# Reading an antibody interface on a PAS domain

A glutamate sat in a loop near the start of the target, a PAS domain-containing protein from Rhodospirillales. Beside an aspartate, it formed an acidic patch next to a stretch of β-strands. All structures and binding outcomes here were computed, and none was measured.

Target sequence: MVMAALEGIPDEVCTEVSFFCDYWQRLKGEAFLPSCATLDPLDFFVYLSRVFIAEGRTVDDLRIRLAGTTYRELYGFEITAKRIAELIPFEKRQDLLSSYARCLEEKKPVYEVSTMTWRERGSEVTYERILLPFGSAEQGVERILGFAQFYDSDGRKLFS

Starting antibody Fv: VH: QVQLVQSGSELKKPGASVRISCKASGYSFTALKINWVRQAPGQGLEWMGWIKANTGKPTYAQAFTGRFVFSLDTSVNTAYLQINSLEAGDTAVYYCARKVGPRSRTLTYWGQGTLVTVSS VL: QSALTQPPSASGSPGQSVTISCTGTSSDIGDDNSVSWYQQHPGSAPKLIIYEDSKRRSGVPDRFSGSKSGNTASLTVSGLQAEDEADYYCSSYLSEGTYVFGGGTKLTVL

HC and LC mark the binder's heavy and light chains, each numbered sequentially; residues without either label are the target's. Initially, HC CDR-H3 and the region around LC CDR-L2 met that glutamate, E12, and its neighbours, while HC CDR-H1 lay against V113 and S114. Each variant was compared with the parent sequence, the best design up to that point.

## 1. HC K52V/S104G

HC K52, in CDR-H2, formed a salt bridge with D154 and a hydrogen bond to the S153 backbone; HC S104, in CDR-H3, rested against E12. Replacing both gave a predicted loss. Valine and glycine only grazed S153 and E12, respectively, and the missing charge pair probably contributed.

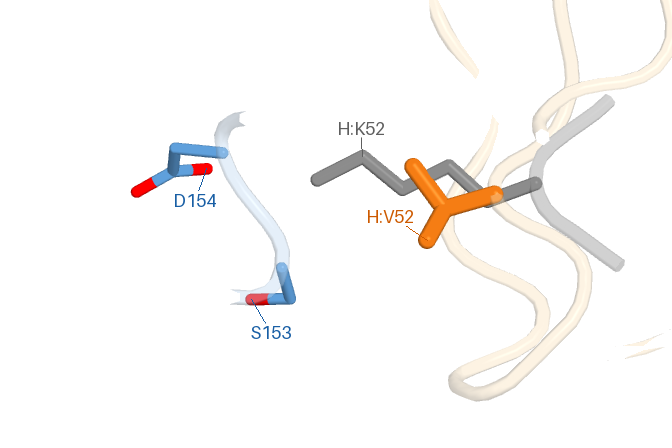
HC K52V near S153 and D154, with the old side chain gray, the new one orange and the target's residues blue. Only one of the repeated predictions is pictured each time, with dashes for its possible hydrogen bonds; the text follows the consensus of the predictions, so the two can differ.

## 2. HC Y109K and LC Y51L

HC Y109 brushed P10, and framework residue LC Y51 lay against D11 and E12. Predicted binding was essentially unchanged, so the parent sequence stayed. Lysine found no lasting partner, while leucine covered both acidic residues, suggesting that this contact did not require a ring.

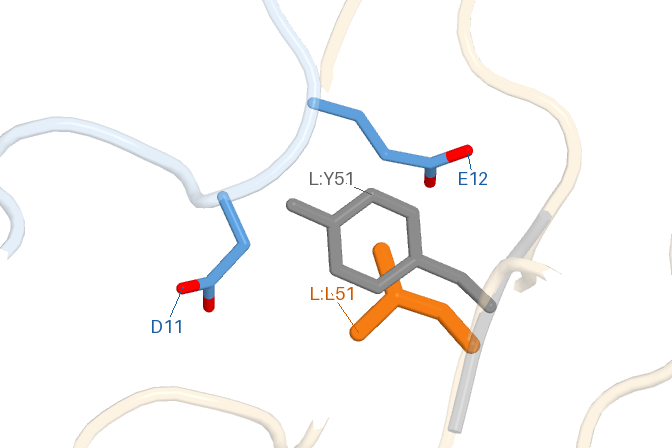
LC Y51L beside D11 and E12.

## 3. HC P102L/R105W

Within CDR-H3, HC P102 leaned on Y151, and the HC R105 backbone hydrogen-bonded to E12. A large predicted loss followed. The complex could not be modelled reliably; removing a rigid proline while adding bulk may have disturbed the loop.

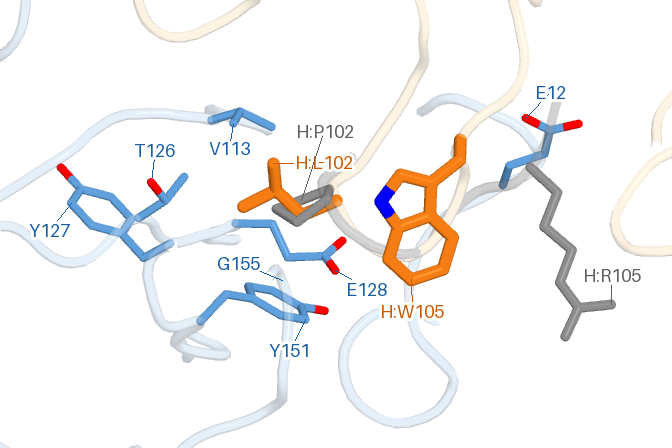
HC P102L/R105W with surrounding residues including E12, T126 and Y151.

## 4. HC G101N and LC R57K

HC G101, in CDR-H3, was just within reach of Y111 and V113, and LC R57, in CDR-L2, skimmed D11. This variant brought a predicted gain and became the parent sequence.

Asparagine hydrogen-bonded to Y111, E128 and the E12 backbone, and lysine formed salt bridges with D11 and E12. HC T108 gained a hydrogen bond to E12 as HC residues 104–106 loosened their hold. An amide, both donor and acceptor, plausibly suited this polar spot, though either replacement could have driven the gain.

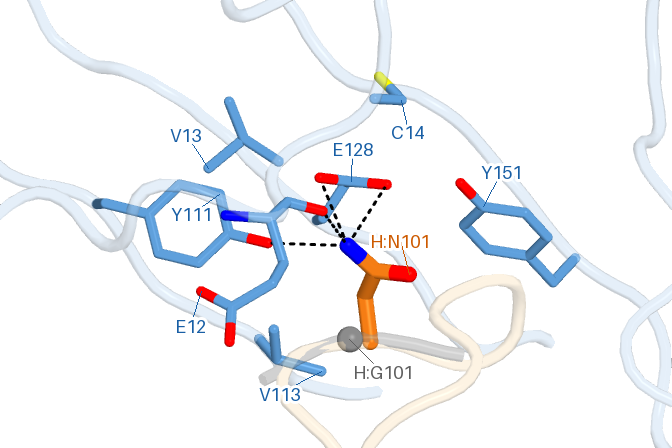
HC G101N among residues including E12, Y111 and E128.

## 5. HC T30K/A31R

In CDR-H1, HC T30 grazed T115, while HC A31 sat against V113 and S114, its backbone bonded to T126. The predicted loss was large. No dependable placement emerged, perhaps because long, charged side chains could not fit so close to the strands.

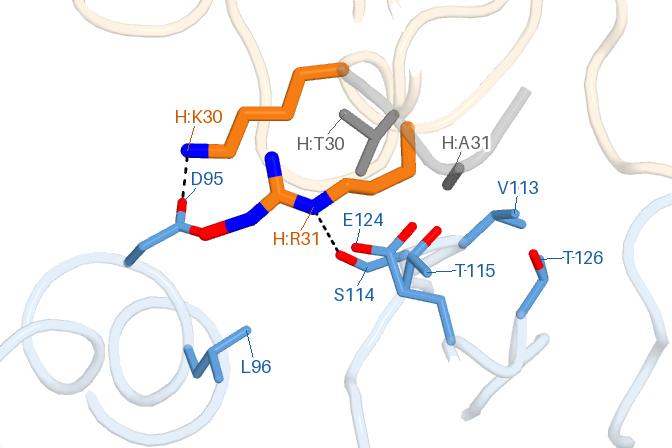
HC T30K/A31R near V113, S114, T115 and T126.

## 6. HC Y27F/V100M

HC Y27, in CDR-H1, brushed V113; HC V100, in CDR-H3, nestled against P10, E12 and Y111. Together the replacements produced a large predicted loss. Phenylalanine made no consistent contact, methionine retained only E12, and LC K57 lost its E12 salt bridge. Compact valine may have fitted where a longer chain could not.

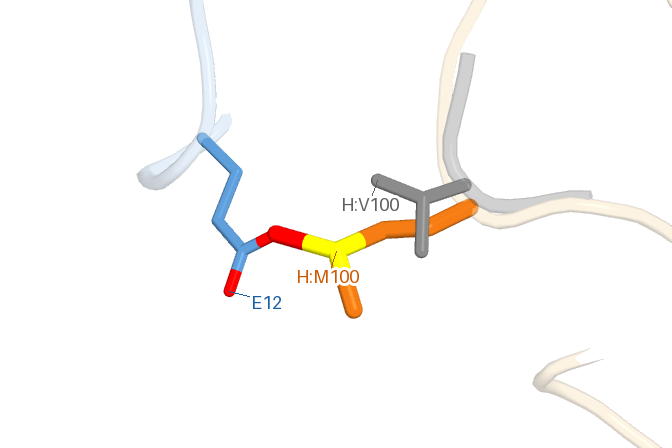
HC V100M beside E12, with the earlier binder overlaid on the new pose.

## 7. HC A31L/R103L

HC A31 lay on the strands at V113 and S114, and HC R103 rested on Y151. The outcome was another large predicted loss. The binder repositioned, with HC L31 skimming the stretch around C14 and HC L103 meeting V113, E128 and Y151. As with arginine, extra bulk at HC position 31 was a possible cause.

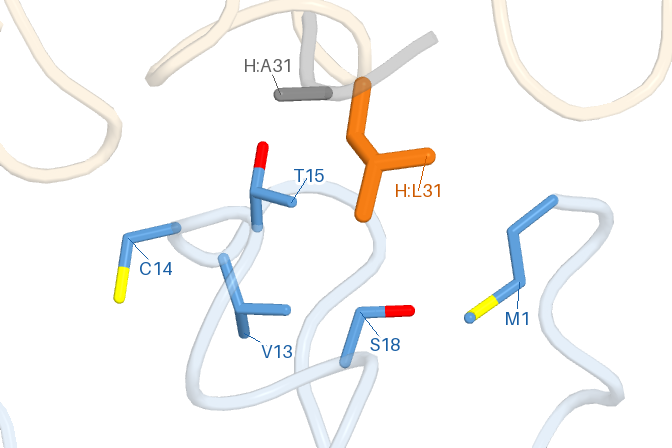
HC A31L near V13, C14, T15 and S18, with the earlier binder overlaid on the new pose.

## 8. HC L32R and LC S58R

HC L32, in CDR-H1, made a hydrophobic contact with V113; LC S58, in CDR-L2, bonded to D11 through backbone and side chain. Two arginines here meant a large predicted loss. The binding geometry became uncertain. Charge against V113, or crowding at D11, may have outweighed any attraction to the acidic loop.

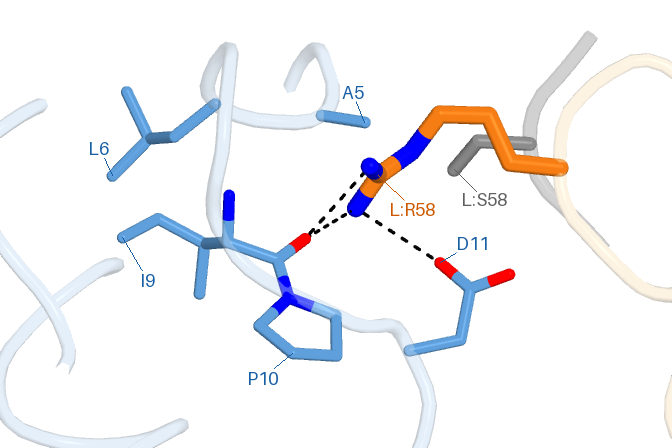
LC S58R near A5, P10 and D11.

## 9. HC T106F and LC S58N

HC T106 now only grazed E12, while LC S58 held D11. This pair also incurred a large predicted loss. Phenylalanine lay against E12 and asparagine preserved the D11 bonds, but the HC V100–Y111 contact and the HC N101–E128 and HC T108–E12 hydrogen bonds disappeared. Added bulk seemed to unsettle neighbouring contacts.

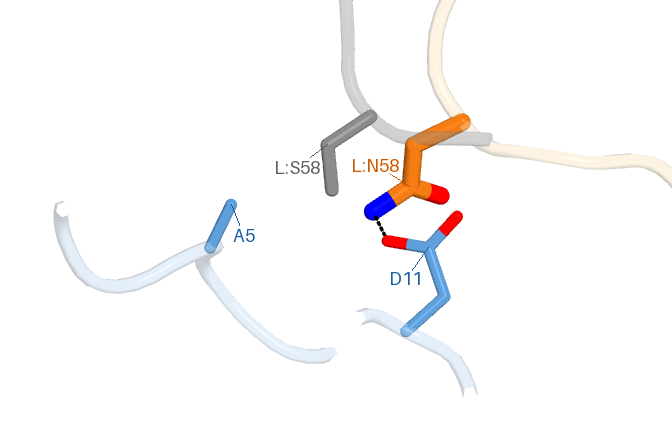
LC S58N beside A5 and D11.

## 10. HC P102F and LC K57N

HC P102 sat against T126 and Y151, and LC K57 paired with D11 and E12. The model returned a large predicted loss. In an altered pose, phenylalanine additionally reached V113 and E128, while asparagine lost steady contact. Wider coverage may not have compensated for losing proline's constraint or lysine's charge.

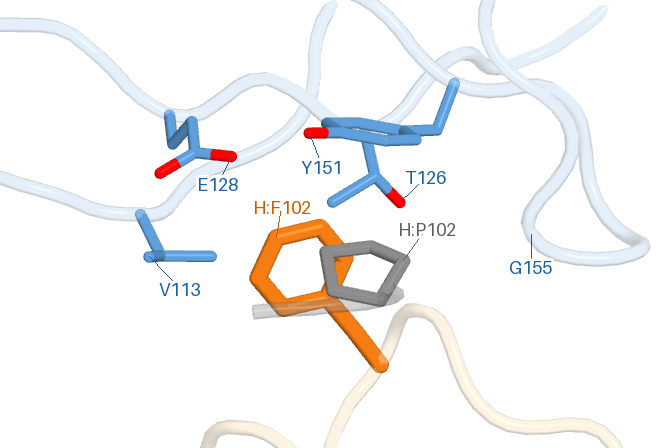
HC P102F among V113, T126, E128 and Y151.

## 11. HC V100I/P102W

HC V100 contacted P10, E12 and Y111, and HC P102 contacted T126 and Y151. Enlarging both led to a large predicted loss. The binder shifted again: tryptophan spread over the strands, but isoleucine had no stable partner. All three variants replacing this proline had fared badly, consistent with a role in shaping the loop, although each carried a second replacement.

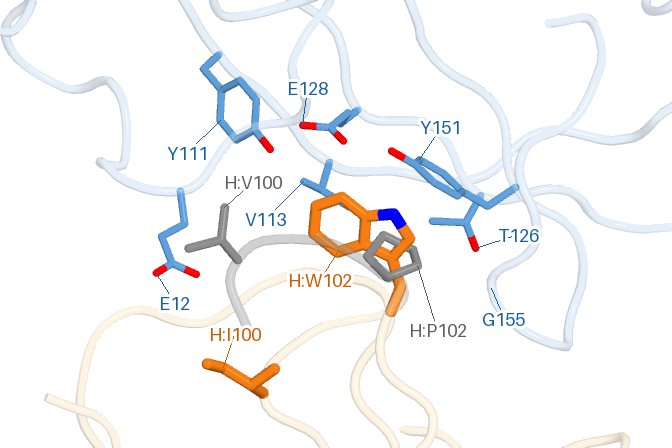
HC V100I/P102W near E12, Y111, T126 and Y151.

## 12. HC Y27K and LC K57H

HC Y27 lightly touched V113, and LC K57 bridged to both acidic loop residues. A large predicted loss resulted. HC K27 met D95 and hydrogen-bonded to S98, but approached the like-charged target R102. Histidine, usually neutral, offered only a hydrogen bond to D11. Poorer electrostatics at either position might have been responsible.

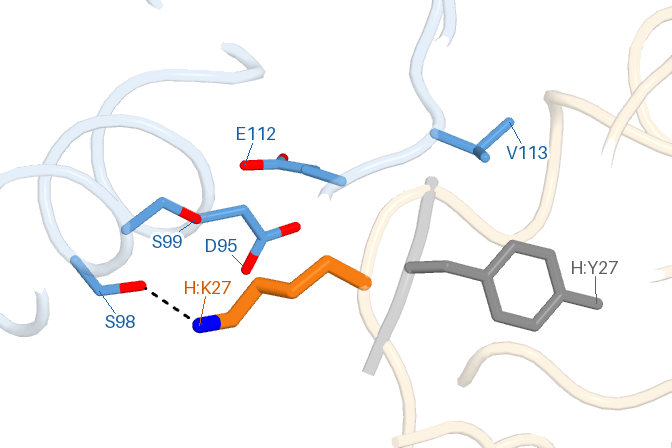
HC Y27K near D95, S98 and V113.

## 13. HC L32M/N101T

HC L32 rested on V113, while HC N101 linked E12, Y111 and E128. These modest-looking replacements caused a large predicted loss. No trustworthy complex was obtained. Threonine was probably too short to reproduce the amide's bonds, though methionine could also have fitted poorly.

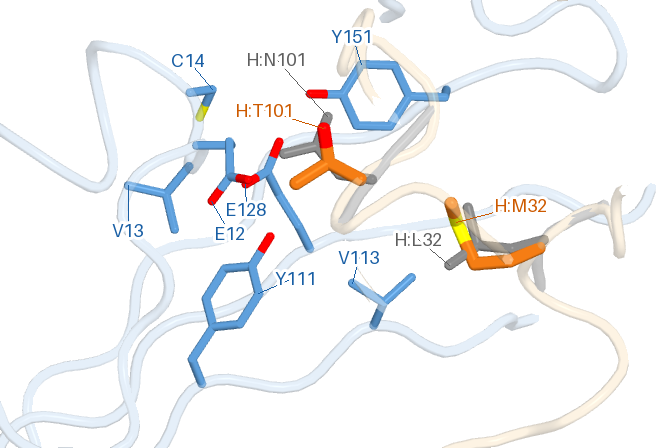
HC L32M/N101T overlaid on the parent sequence's pose, near E12, Y111, V113 and E128.

## 14. HC K52Y and LC Y51N

In this parent sequence, HC K52 only brushed S153 and D154; LC Y51 covered D11 and E12 and bonded to the D11 backbone. The variant registered a predicted loss. Tyrosine skimmed T126 and S153, asparagine scarcely reached E12, and LC K57 no longer lay against E12. Unlike leucine, small, polar asparagine may have left the loop too exposed.

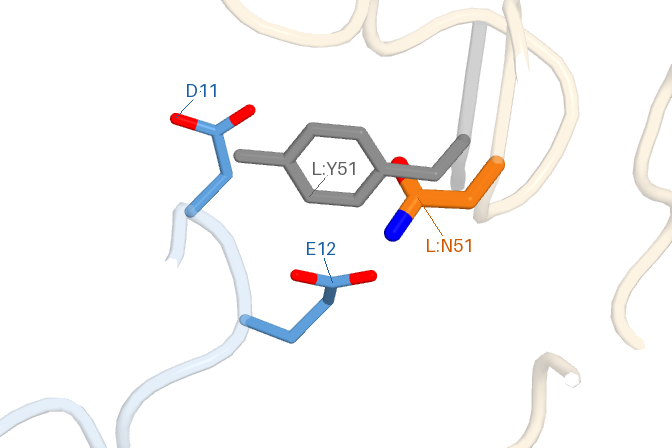
LC Y51N beside D11 and E12.

## 15. HC T108P and LC Y51W

HC T108, in CDR-H3, touched and hydrogen-bonded to E12, and LC Y51 covered D11 and E12. A predicted gain made this variant the parent sequence.

Proline had no persistent target contact, and tryptophan lay across both acidic residues. HC S104 returned to E12, which now bonded to the backbones of HC R105 and HC T106. LC K57 lost its E12 salt bridge, so that pairing appeared dispensable. Proline may have organised the loop, or the broader ring improved the fit; the two effects were not separated.

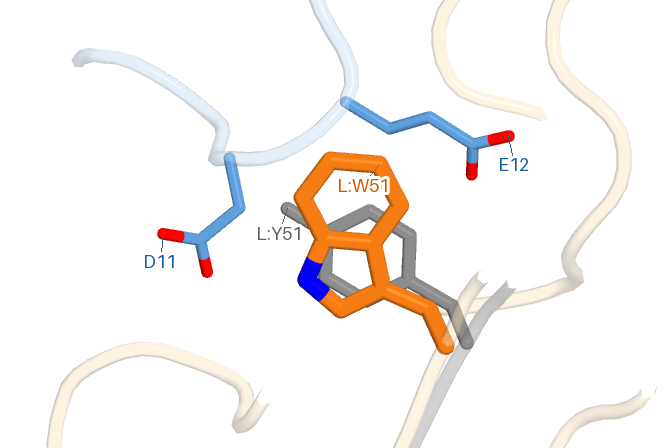
LC Y51W beside D11 and E12.

## 16. HC N54D and LC E96D

HC N54, in CDR-H2, grazed E124 and S153; LC E96, in CDR-L3, had no regular target contact. The result was a predicted gain, and both replacements were carried forward. HC D54 hydrogen-bonded to S153, as did HC K52, while LC D96 remained uninvolved. A carboxylate accepting a bond from serine offered the likelier, though unisolated, explanation.

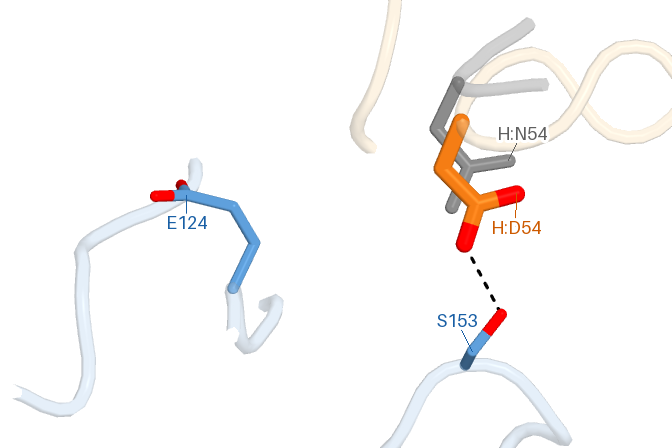
HC N54D near E124 and S153.

## 17. HC N101E/S104D

HC N101 bonded to Y111, E128 and the E12 backbone, and HC S104 rested against E12. Making both acidic gave a large predicted loss. The binder could not be placed with confidence, plausibly because E12 and E128 repelled the new charges.

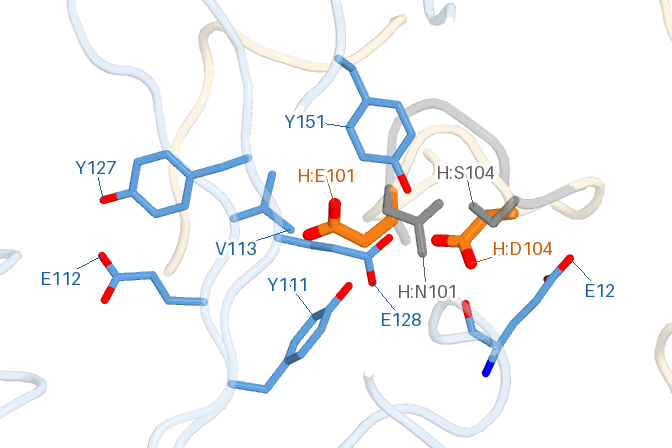
HC N101E/S104D among residues including E12, Y111 and E128.

## What the predictions favored

Variant 16 was the best overall, combining HC N54D/G101N/T108P with LC Y51W/R57K/E96D. It showed a large predicted gain over the start and a confidently modelled interface.

Final sequence: VH: QVQLVQSGSELKKPGASVRISCKASGYSFTALKINWVRQAPGQGLEWMGWIKADTGKPTYAQAFTGRFVFSLDTSVNTAYLQINSLEAGDTAVYYCARKVNPRSRTLPYWGQGTLVTVSS VL: QSALTQPPSASGSPGQSVTISCTGTSSDIGDDNSVSWYQQHPGSAPKLIIWEDSKRKSGVPDRFSGSKSGNTASLTVSGLQAEDEADYYCSSYLSDGTYVFGGGTKLTVL

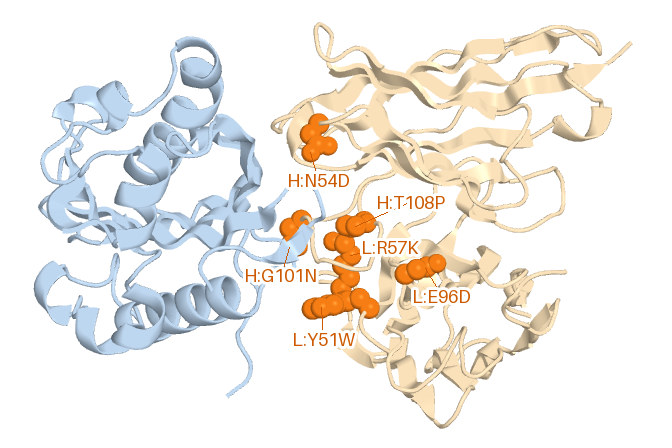
The final complex, with the target pale blue, the binder pale orange and side chains differing from the start as orange spheres.

Because replacements came in pairs, individual preferences remained inferences. Around E12, the predictions favored neutral hydrogen-bonding groups: the HC N101 amide, which also reached Y111 and E128, the HC R105 backbone, and HC T106. They favored a sizeable hydrophobic or aromatic side chain at LC position 51 over D11 and E12, with small LC S58 bonding to D11. Lysine at LC position 57 was retained, although it was not among the final contacts.

On the strands, the favored residues were small HC A31, hydrophobic HC L32, compact HC V100 and rigid HC P102, with HC R103 against Y151. At S153 and D154, they were positively charged HC K52 and the acceptor HC D54.

The predictions argued against enlarging HC positions 31, 100 and 102 or LC position 58, and against placing acidic side chains next to E12 and E128.